Researcher: The nanobody covers a patch of strands and loops on our target, a Peptidase S24/S26A/S26B/S26C domain-containing protein from Alphaproteobacteria.

Target sequence: MNMTIINLGQITAGFPSPAADHEHNRLDLLQKLVKKPASTFVFEVQGVSMIQAGIMPGAWLVVDRSITPRNGHTVVAVVNSEFTVKRFGYQDGHPALFSANKKYAPILFKEFDELEIWGVATYCINPLV

Starting nanobody: QVQLVESGGGLVQPGGSLRLSCAASGFTIDFKILSWVRQAPGEGFEWVSSISYSSSTEDGDSAKGRFTTSRDDAKNTLYLQMSNLQPEDTGVYYCATGGRKYLFTGRASWGQGTQVTVSS

Predicted structure:
Amino acid sequence: MNMTIINLGQITAGFPSPAADHEHNRLDLLQKLVKKPASTFVFEVQGVSMIQAGIMPGAWLVVDRSITPRNGHTVVAVVNSEFTVKRFGYQDGHPALFSANKKYAPILFKEFDELEIWGVATYCINPLV
Amino acid sequence: QVQLVESGGGLVQPGGSLRLSCAASGFTIDFKILSWVRQAPGEGFEWVSSISYSSSTEDGDSAKGRFTTSRDDAKNTLYLQMSNLQPEDTGVYYCATGGRKYLFTGRASWGQGTQVTVSS
């Protein structure tokens, strides 16, 4: 069953301004968030390792396994047989997984260490209430 | 879909050479360790070599001095240059994701293999 939601256009988060869009469109939120259903999954985030990137505990991550990981992507990786949310990148020419929290050190990968990226996060849905 | 496809196998005389290729699709190889593995008729799998992110290699005993593993990340392809081939090198050659210890974890992706036959 698909649910559609009315898109009311743009809203300003700063100083008040005139409404920019008076036209209403139907929005299928699942279709917007899920481009490739067969490769897309959702995780509920636990912990605070990515909080400085705006990924809060209790958020939902939309993850697409068909996307090739690139430098700077937020990813779900497998570390010590557990899923974890990290930023994929490089340090000193080697792949690395970074947290967005100063309390957590990056995970560095040497020449023959296995790096397993399970999927690339495409959206984060934080609860605000 | 993740896919590895080997090619370049064939029939060659003892002392001959072959260059195997492994084309990857559905993922990029540029941060992956990759390996070559072979299986002689009636035998188990034998690790041939692994190549790291930065093209450093680890070679099995059968490969040392005769086989060279390389990668071209721009072409998403792994290579095995084999020289001075002997009948004992006959078998099916597979490429796989991961280093030596990762190959049999169930998490590695494997190709279908290419046949190499060394005979007079």

Modeller: Structures and outcomes here are computed, not measured, and judged at the binding interface. Numbering is sequential along each chain, not an antibody scheme. Each step is compared with the parent, the best design so far.

Researcher: Binder Gly26 in CDR1 has no steady contact, and Arg107 in CDR3 forms a salt bridge with target Glu116. Is the p.Gly26Tyr, p.Arg107Phe variant a stronger binder?

Modeller: Yes, it is predicted to be stronger, and becomes the parent. Tyr26 meets target Ala38 and Ser39, while Phe107 lies against Val78, Ser81 and Phe83. The pose shifts, bringing binder residues 2, 27 and 28 onto target Arg65 and giving up a few contacts elsewhere. Added packing plausibly outweighs the salt bridge, but the mutations share the credit.

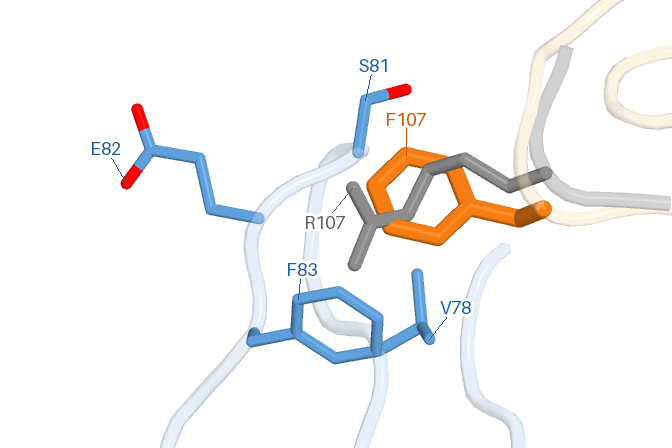
Mutation p.Arg107Phe, old binder laid onto the new pose, with the old side chain gray, the new one orange, and target Val78, Ser81, Glu82 and Phe83 blue. Each close-up shows one of several predicted models, with close polar atoms joined by dashes; the discussion ignores those that don't recur across predictions.

Researcher: Binder Ser56 in CDR2 hydrogen-bonds to target Glu111 and touches Phe112. Can I order p.Ser56Gly without losing binding?

Modeller: Yes, predicted binding holds steady, and the parent stays. Glycine only grazes those residues, so this hydroxyl seems dispensable.

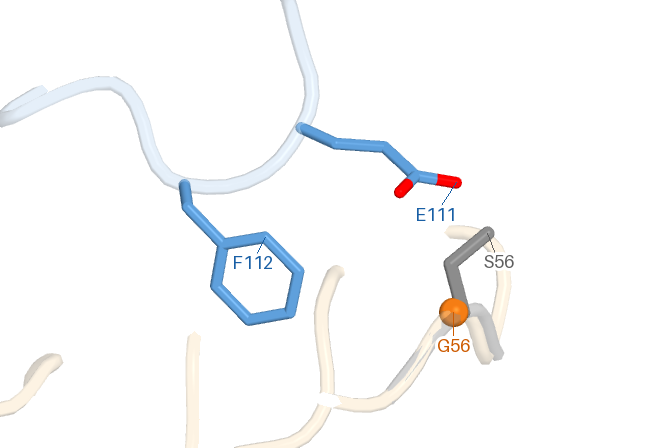
Mutation p.Ser56Gly beside target Glu111 and Phe112.

Researcher: Binder Phe31 in CDR1 nestles among target Pro69, Phe88, Pro95, Phe109 and Ile117, while Ser109 in CDR3 brushes Arg65. Keep or toss p.Phe31His with p.Ser109Pro?

Modeller: Toss; predicted binding is far worse. No reliable pose emerges. Polar histidine may suit that hydrophobic cluster poorly, or proline may distort CDR3.

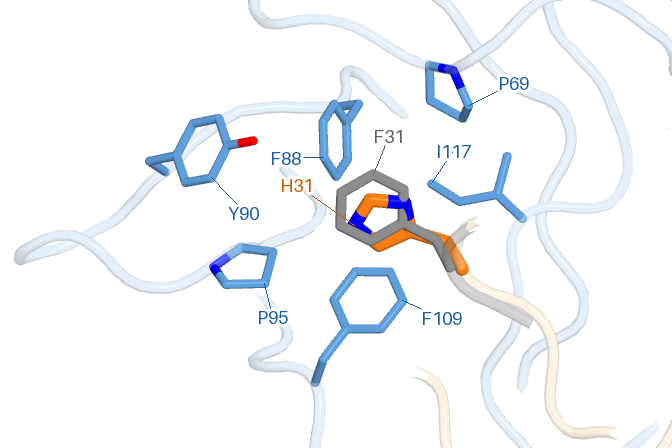
Mutation p.Phe31His with target Pro69, Phe88, Tyr90, Pro95, Phe109 and Ile117.

Researcher: Binder Thr28 in CDR1 makes a backbone-to-backbone hydrogen bond with target Arg65 and rests on Ser66. Is p.Thr28Gly a stronger binder?

Modeller: No, it is predicted to be weaker. The backbone bond survives, but the Ser66 contact goes. A side chain probably helps by filling space and restraining the loop.

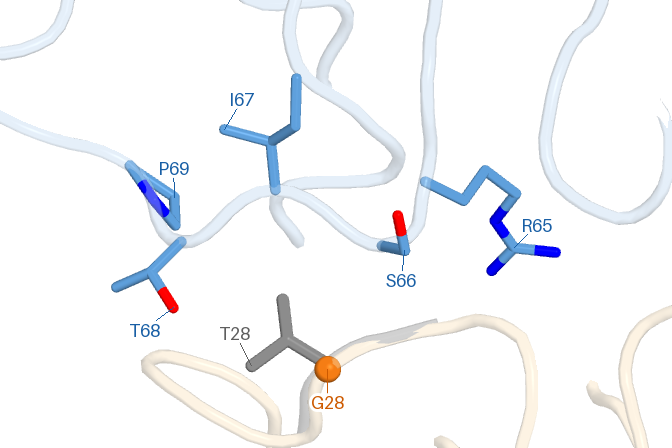
Mutation p.Thr28Gly along the target loop from Arg65 to Pro69.

Researcher: Take that same Thr28, plus binder Glu58 in CDR2, which leans on target Phe112. Can I safely order p.Thr28Asp with p.Glu58Gln?

Modeller: No, binding is expected to drop sharply. The model cannot place this variant with confidence. Partly burying a charge at 28 could be costly, though either mutation might be responsible.

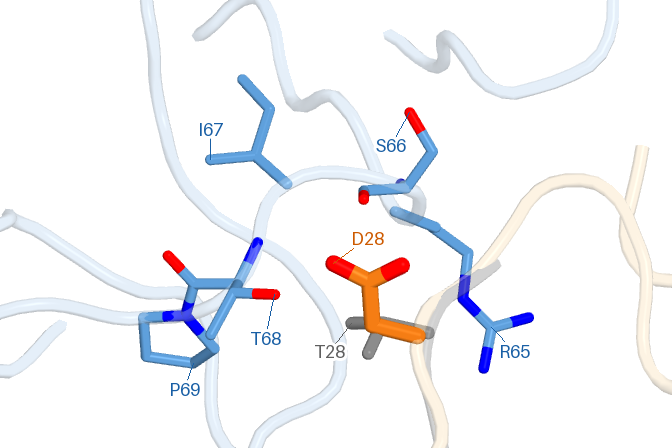
Mutation p.Thr28Asp, laid onto the parent's pose, beside target Arg65 to Pro69.

Researcher: Again starting from Thr28, against target Arg65 and Ser66: keep or toss p.Thr28Val?

Modeller: Keep; predicted binding improves, making this the parent. Val28 retains both contacts and adds target Ile67. Binder Phe31 gains a backbone bond with Ile117, although Val2 leaves Arg65 and Asp30 loses its hydrogen bond to Thr68. Valine has threonine's shape with a methyl replacing the hydroxyl, which probably suits the neighbouring isoleucine.

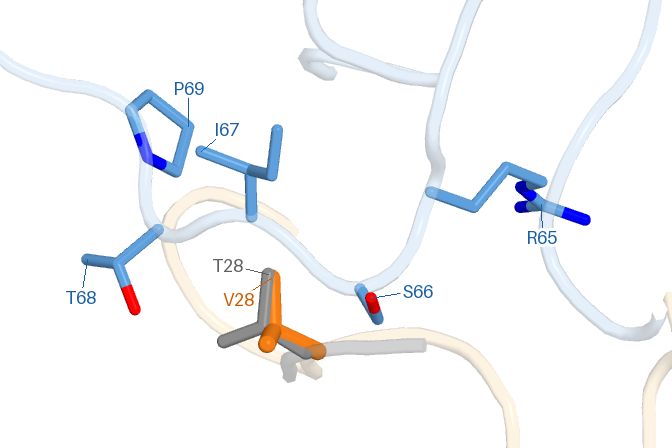
Mutation p.Thr28Val beside target Arg65, Ser66, Ile67, Thr68 and Pro69.

Researcher: In CDR1, binder Lys32 touches target Glu116 and hydrogen-bonds to the Ile117 backbone, but sits near the like-charged Arg65. Ile33 contacts Phe112. Does p.Lys32Leu with p.Ile33Val bind more strongly?

Modeller: No, the prediction is weaker. The packing on Glu116 and Phe112 remains, but both Lys32's bond and Phe31's backbone bond to Ile117 vanish. Those bonds may be worth more than relief from the repulsion.

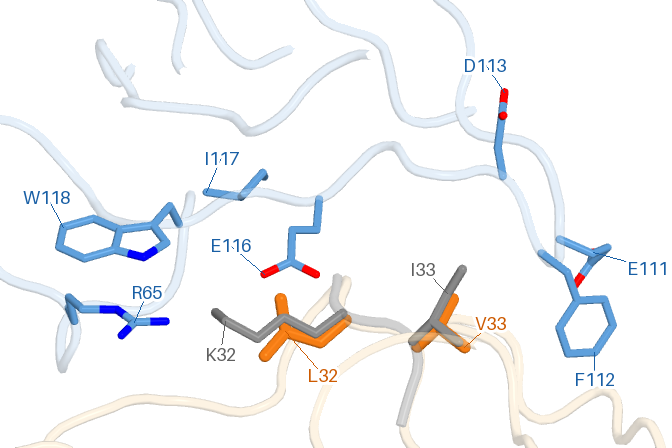
Mutations p.Lys32Leu and p.Ile33Val near target Arg65, Phe112, Glu116 and Ile117.

Researcher: Binder Phe31 fills its hydrophobic cluster, and Tyr53 in CDR2 covers target Pro95, Phe109 and Glu111. Can I order p.Phe31Leu with p.Tyr53Gly without worry?

Modeller: No, modelled binding falls a long way. Leu31 reaches only Pro69 and Phe88, and Gly53 holds no lasting contact. Removing both rings uncovers Pro95 and Phe109, and a new salt bridge from binder Lys32 to target Glu116 apparently cannot compensate.

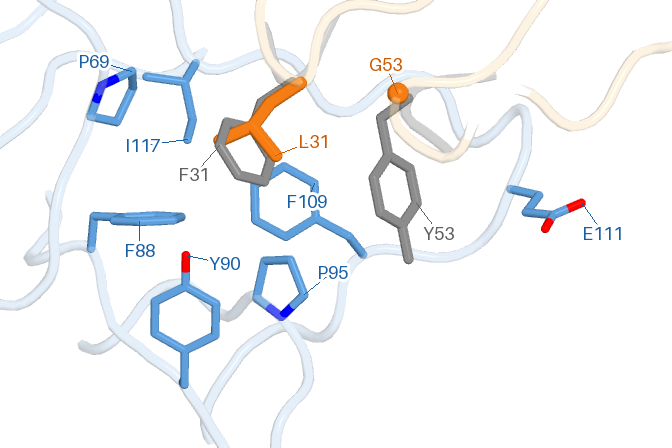
Mutations p.Phe31Leu and p.Tyr53Gly with target Pro69, Phe88, Pro95, Phe109 and Glu111.

Researcher: Binder Val28 lies along target Arg65 to Ile67, and Phe107 on Val78, Ser81 and Phe83. Keep or toss p.Val28Tyr with p.Phe107His?

Modeller: Toss; predicted binding worsens greatly. There is no trustworthy pose to inspect. Tyrosine could crowd the loop, or histidine could be too polar for its patch.

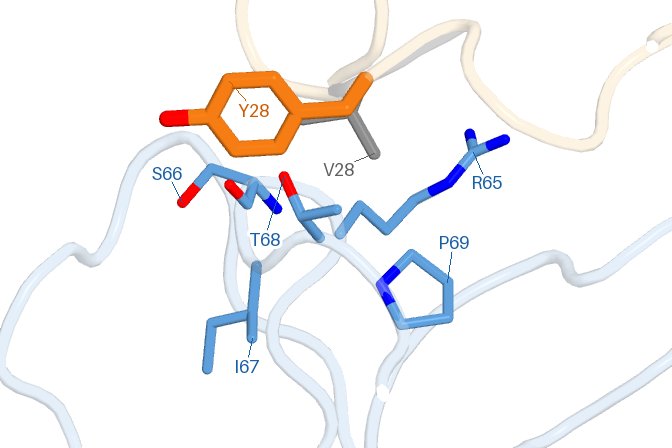
Mutation p.Val28Tyr, laid onto the parent's pose, beside target Arg65 to Pro69.

Researcher: Binder Phe27 in CDR1 rests against target Arg65, and Glu58 against Phe112. Is p.Phe27Gln with p.Glu58Ile stronger?

Modeller: No, it is predicted to be much weaker. The docking is uncertain, so contacts cannot explain it. Phe27 may support both the Arg65 contact and CDR1's shape, but its effect is not isolated.

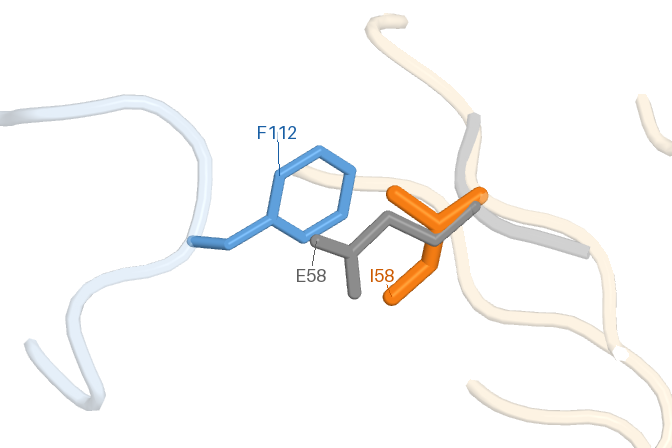
Mutation p.Glu58Ile, laid onto the parent's pose, beside target Phe112.

Researcher: Binder Ile33 touches target Phe112, and Phe107 the patch around Phe83. Can I order p.Ile33Val with p.Phe107Leu without losing binding?

Modeller: Yes, it is expected to hold steady, and the parent stays. Val33 still reaches Phe112, while Leu107 keeps Ser81 and Phe83 but misses Val78. Smaller hydrophobic residues seem adequate here, which hints that losing Lys32 caused the earlier decline involving Val33.

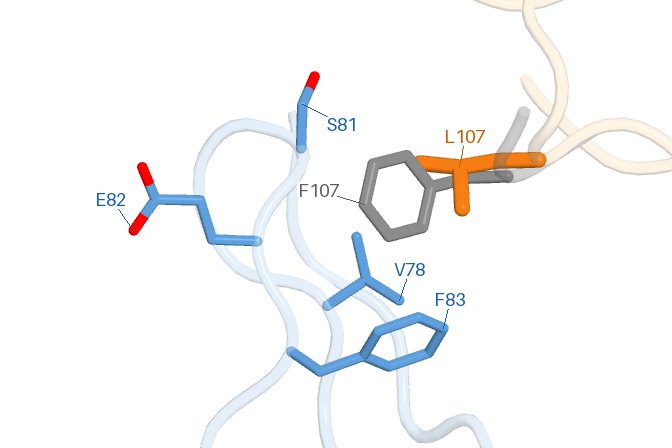
Mutation p.Phe107Leu with target Val78, Ser81, Glu82 and Phe83.

Researcher: Binder Phe27 contacts target Arg65, and Tyr102 in CDR3 contacts Glu114. Keep or toss p.Phe27Asp with p.Tyr102Asn?

Modeller: Toss; computed binding is far poorer. No convincing complex forms, even with an acid available for Arg65. Both pairs that make position 27 polar fare badly, suggesting its ring matters, though losing Tyr102 could also contribute.

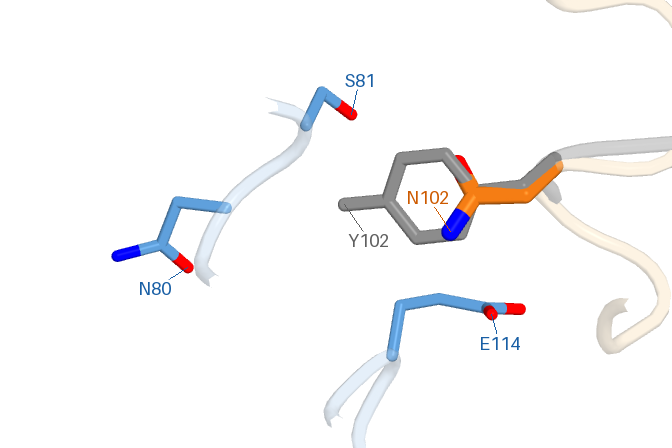
Mutation p.Tyr102Asn, laid onto the parent's pose, near target Asn80, Ser81 and Glu114.

Researcher: Binder Ile33 and Glu58 both touch target Phe112. Is p.Ile33Asn with p.Glu58Arg a stronger binder?

Modeller: Yes, it is predicted to be stronger, and becomes the parent. Both keep that contact. Asn33 adds a hydrogen bond to the target's Asp113 backbone, and binder Tyr102 gains one to Glu116. Arginine may also suit this acidic loop better than glutamate, although no salt bridge appears. Neither mutation alone can be credited.

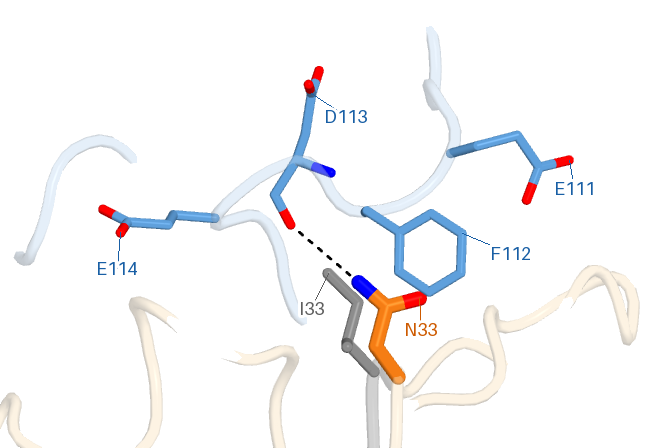
Mutation p.Ile33Asn beside target Glu111, Phe112, Asp113 and Glu114.

Researcher: Binder Asn33 now touches target Phe112 and bonds to Asp113. Can I safely order p.Asn33Met?

Modeller: Yes, predicted binding is about unchanged, so Asn33 stays. Methionine keeps Phe112 but loses the hydrogen bond, and a few contacts elsewhere lapse. That bond therefore looks optional.

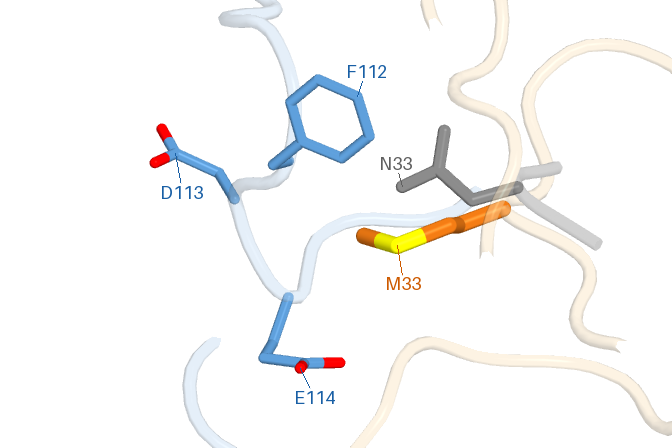
Mutation p.Asn33Met beside target Phe112, Asp113 and Glu114.

Researcher: Binder Phe31 still sits among target Pro69, Phe88, Pro95, Phe109 and Ile117. Keep or toss p.Phe31Tyr?

Modeller: Either; predicted binding is essentially unaffected, and the parent stays. Tyrosine preserves that packing and adds a hydrogen bond to target Tyr90. The ring probably does the work, with the new bond merely repaying the hydroxyl's lost water contacts.

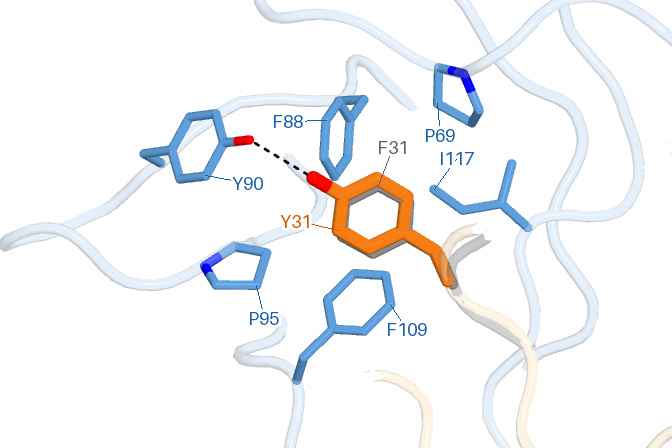
Mutation p.Phe31Tyr with target Pro69, Phe88, Tyr90, Pro95, Phe109 and Ile117.

Researcher: Which design is best overall?

Modeller: The one carrying p.Gly26Tyr, p.Thr28Val, p.Ile33Asn, p.Glu58Arg and p.Arg107Phe. Its modelled interface is confident, and its predicted binding is far better than the starting design's.

Final nanobody: QVQLVESGGGLVQPGGSLRLSCAASYFVIDFKNLSWVRQAPGEGFEWVSSISYSSSTRDGDSAKGRFTTSRDDAKNTLYLQMSNLQPEDTGVYYCATGGRKYLFTGFASWGQGTQVTVSS

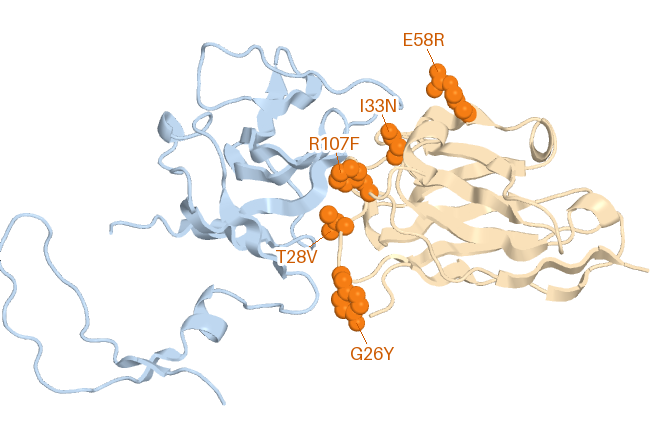
The whole final complex, target pale blue and binder pale orange, with side chains that differ from the start as orange spheres.

Researcher: What does this target want from a binder?

Modeller: The predictions favor phenylalanine or tyrosine at binder position 31, in the hydrophobic cluster around target Phe88, with Tyr53 alongside. Along the target's Arg65 loop, they favor compact, nonpolar Val28 next to Phe27 and Tyr26. Lys32 appears useful for bonding to the Ile117 backbone, and phenylalanine or leucine at 107 suits the Phe83 patch. Around target Phe112, they favor asparagine or methionine at 33 together with Arg58, while Tyr102 meets Glu114 and Glu116.

They argue against glycine at 28. With less certainty, because these mutations come in pairs, they also discourage charge or bulk at 28, polar residues at 27, histidine at 31 or 107, leucine at 32, and removing the rings at 31 and 53 together.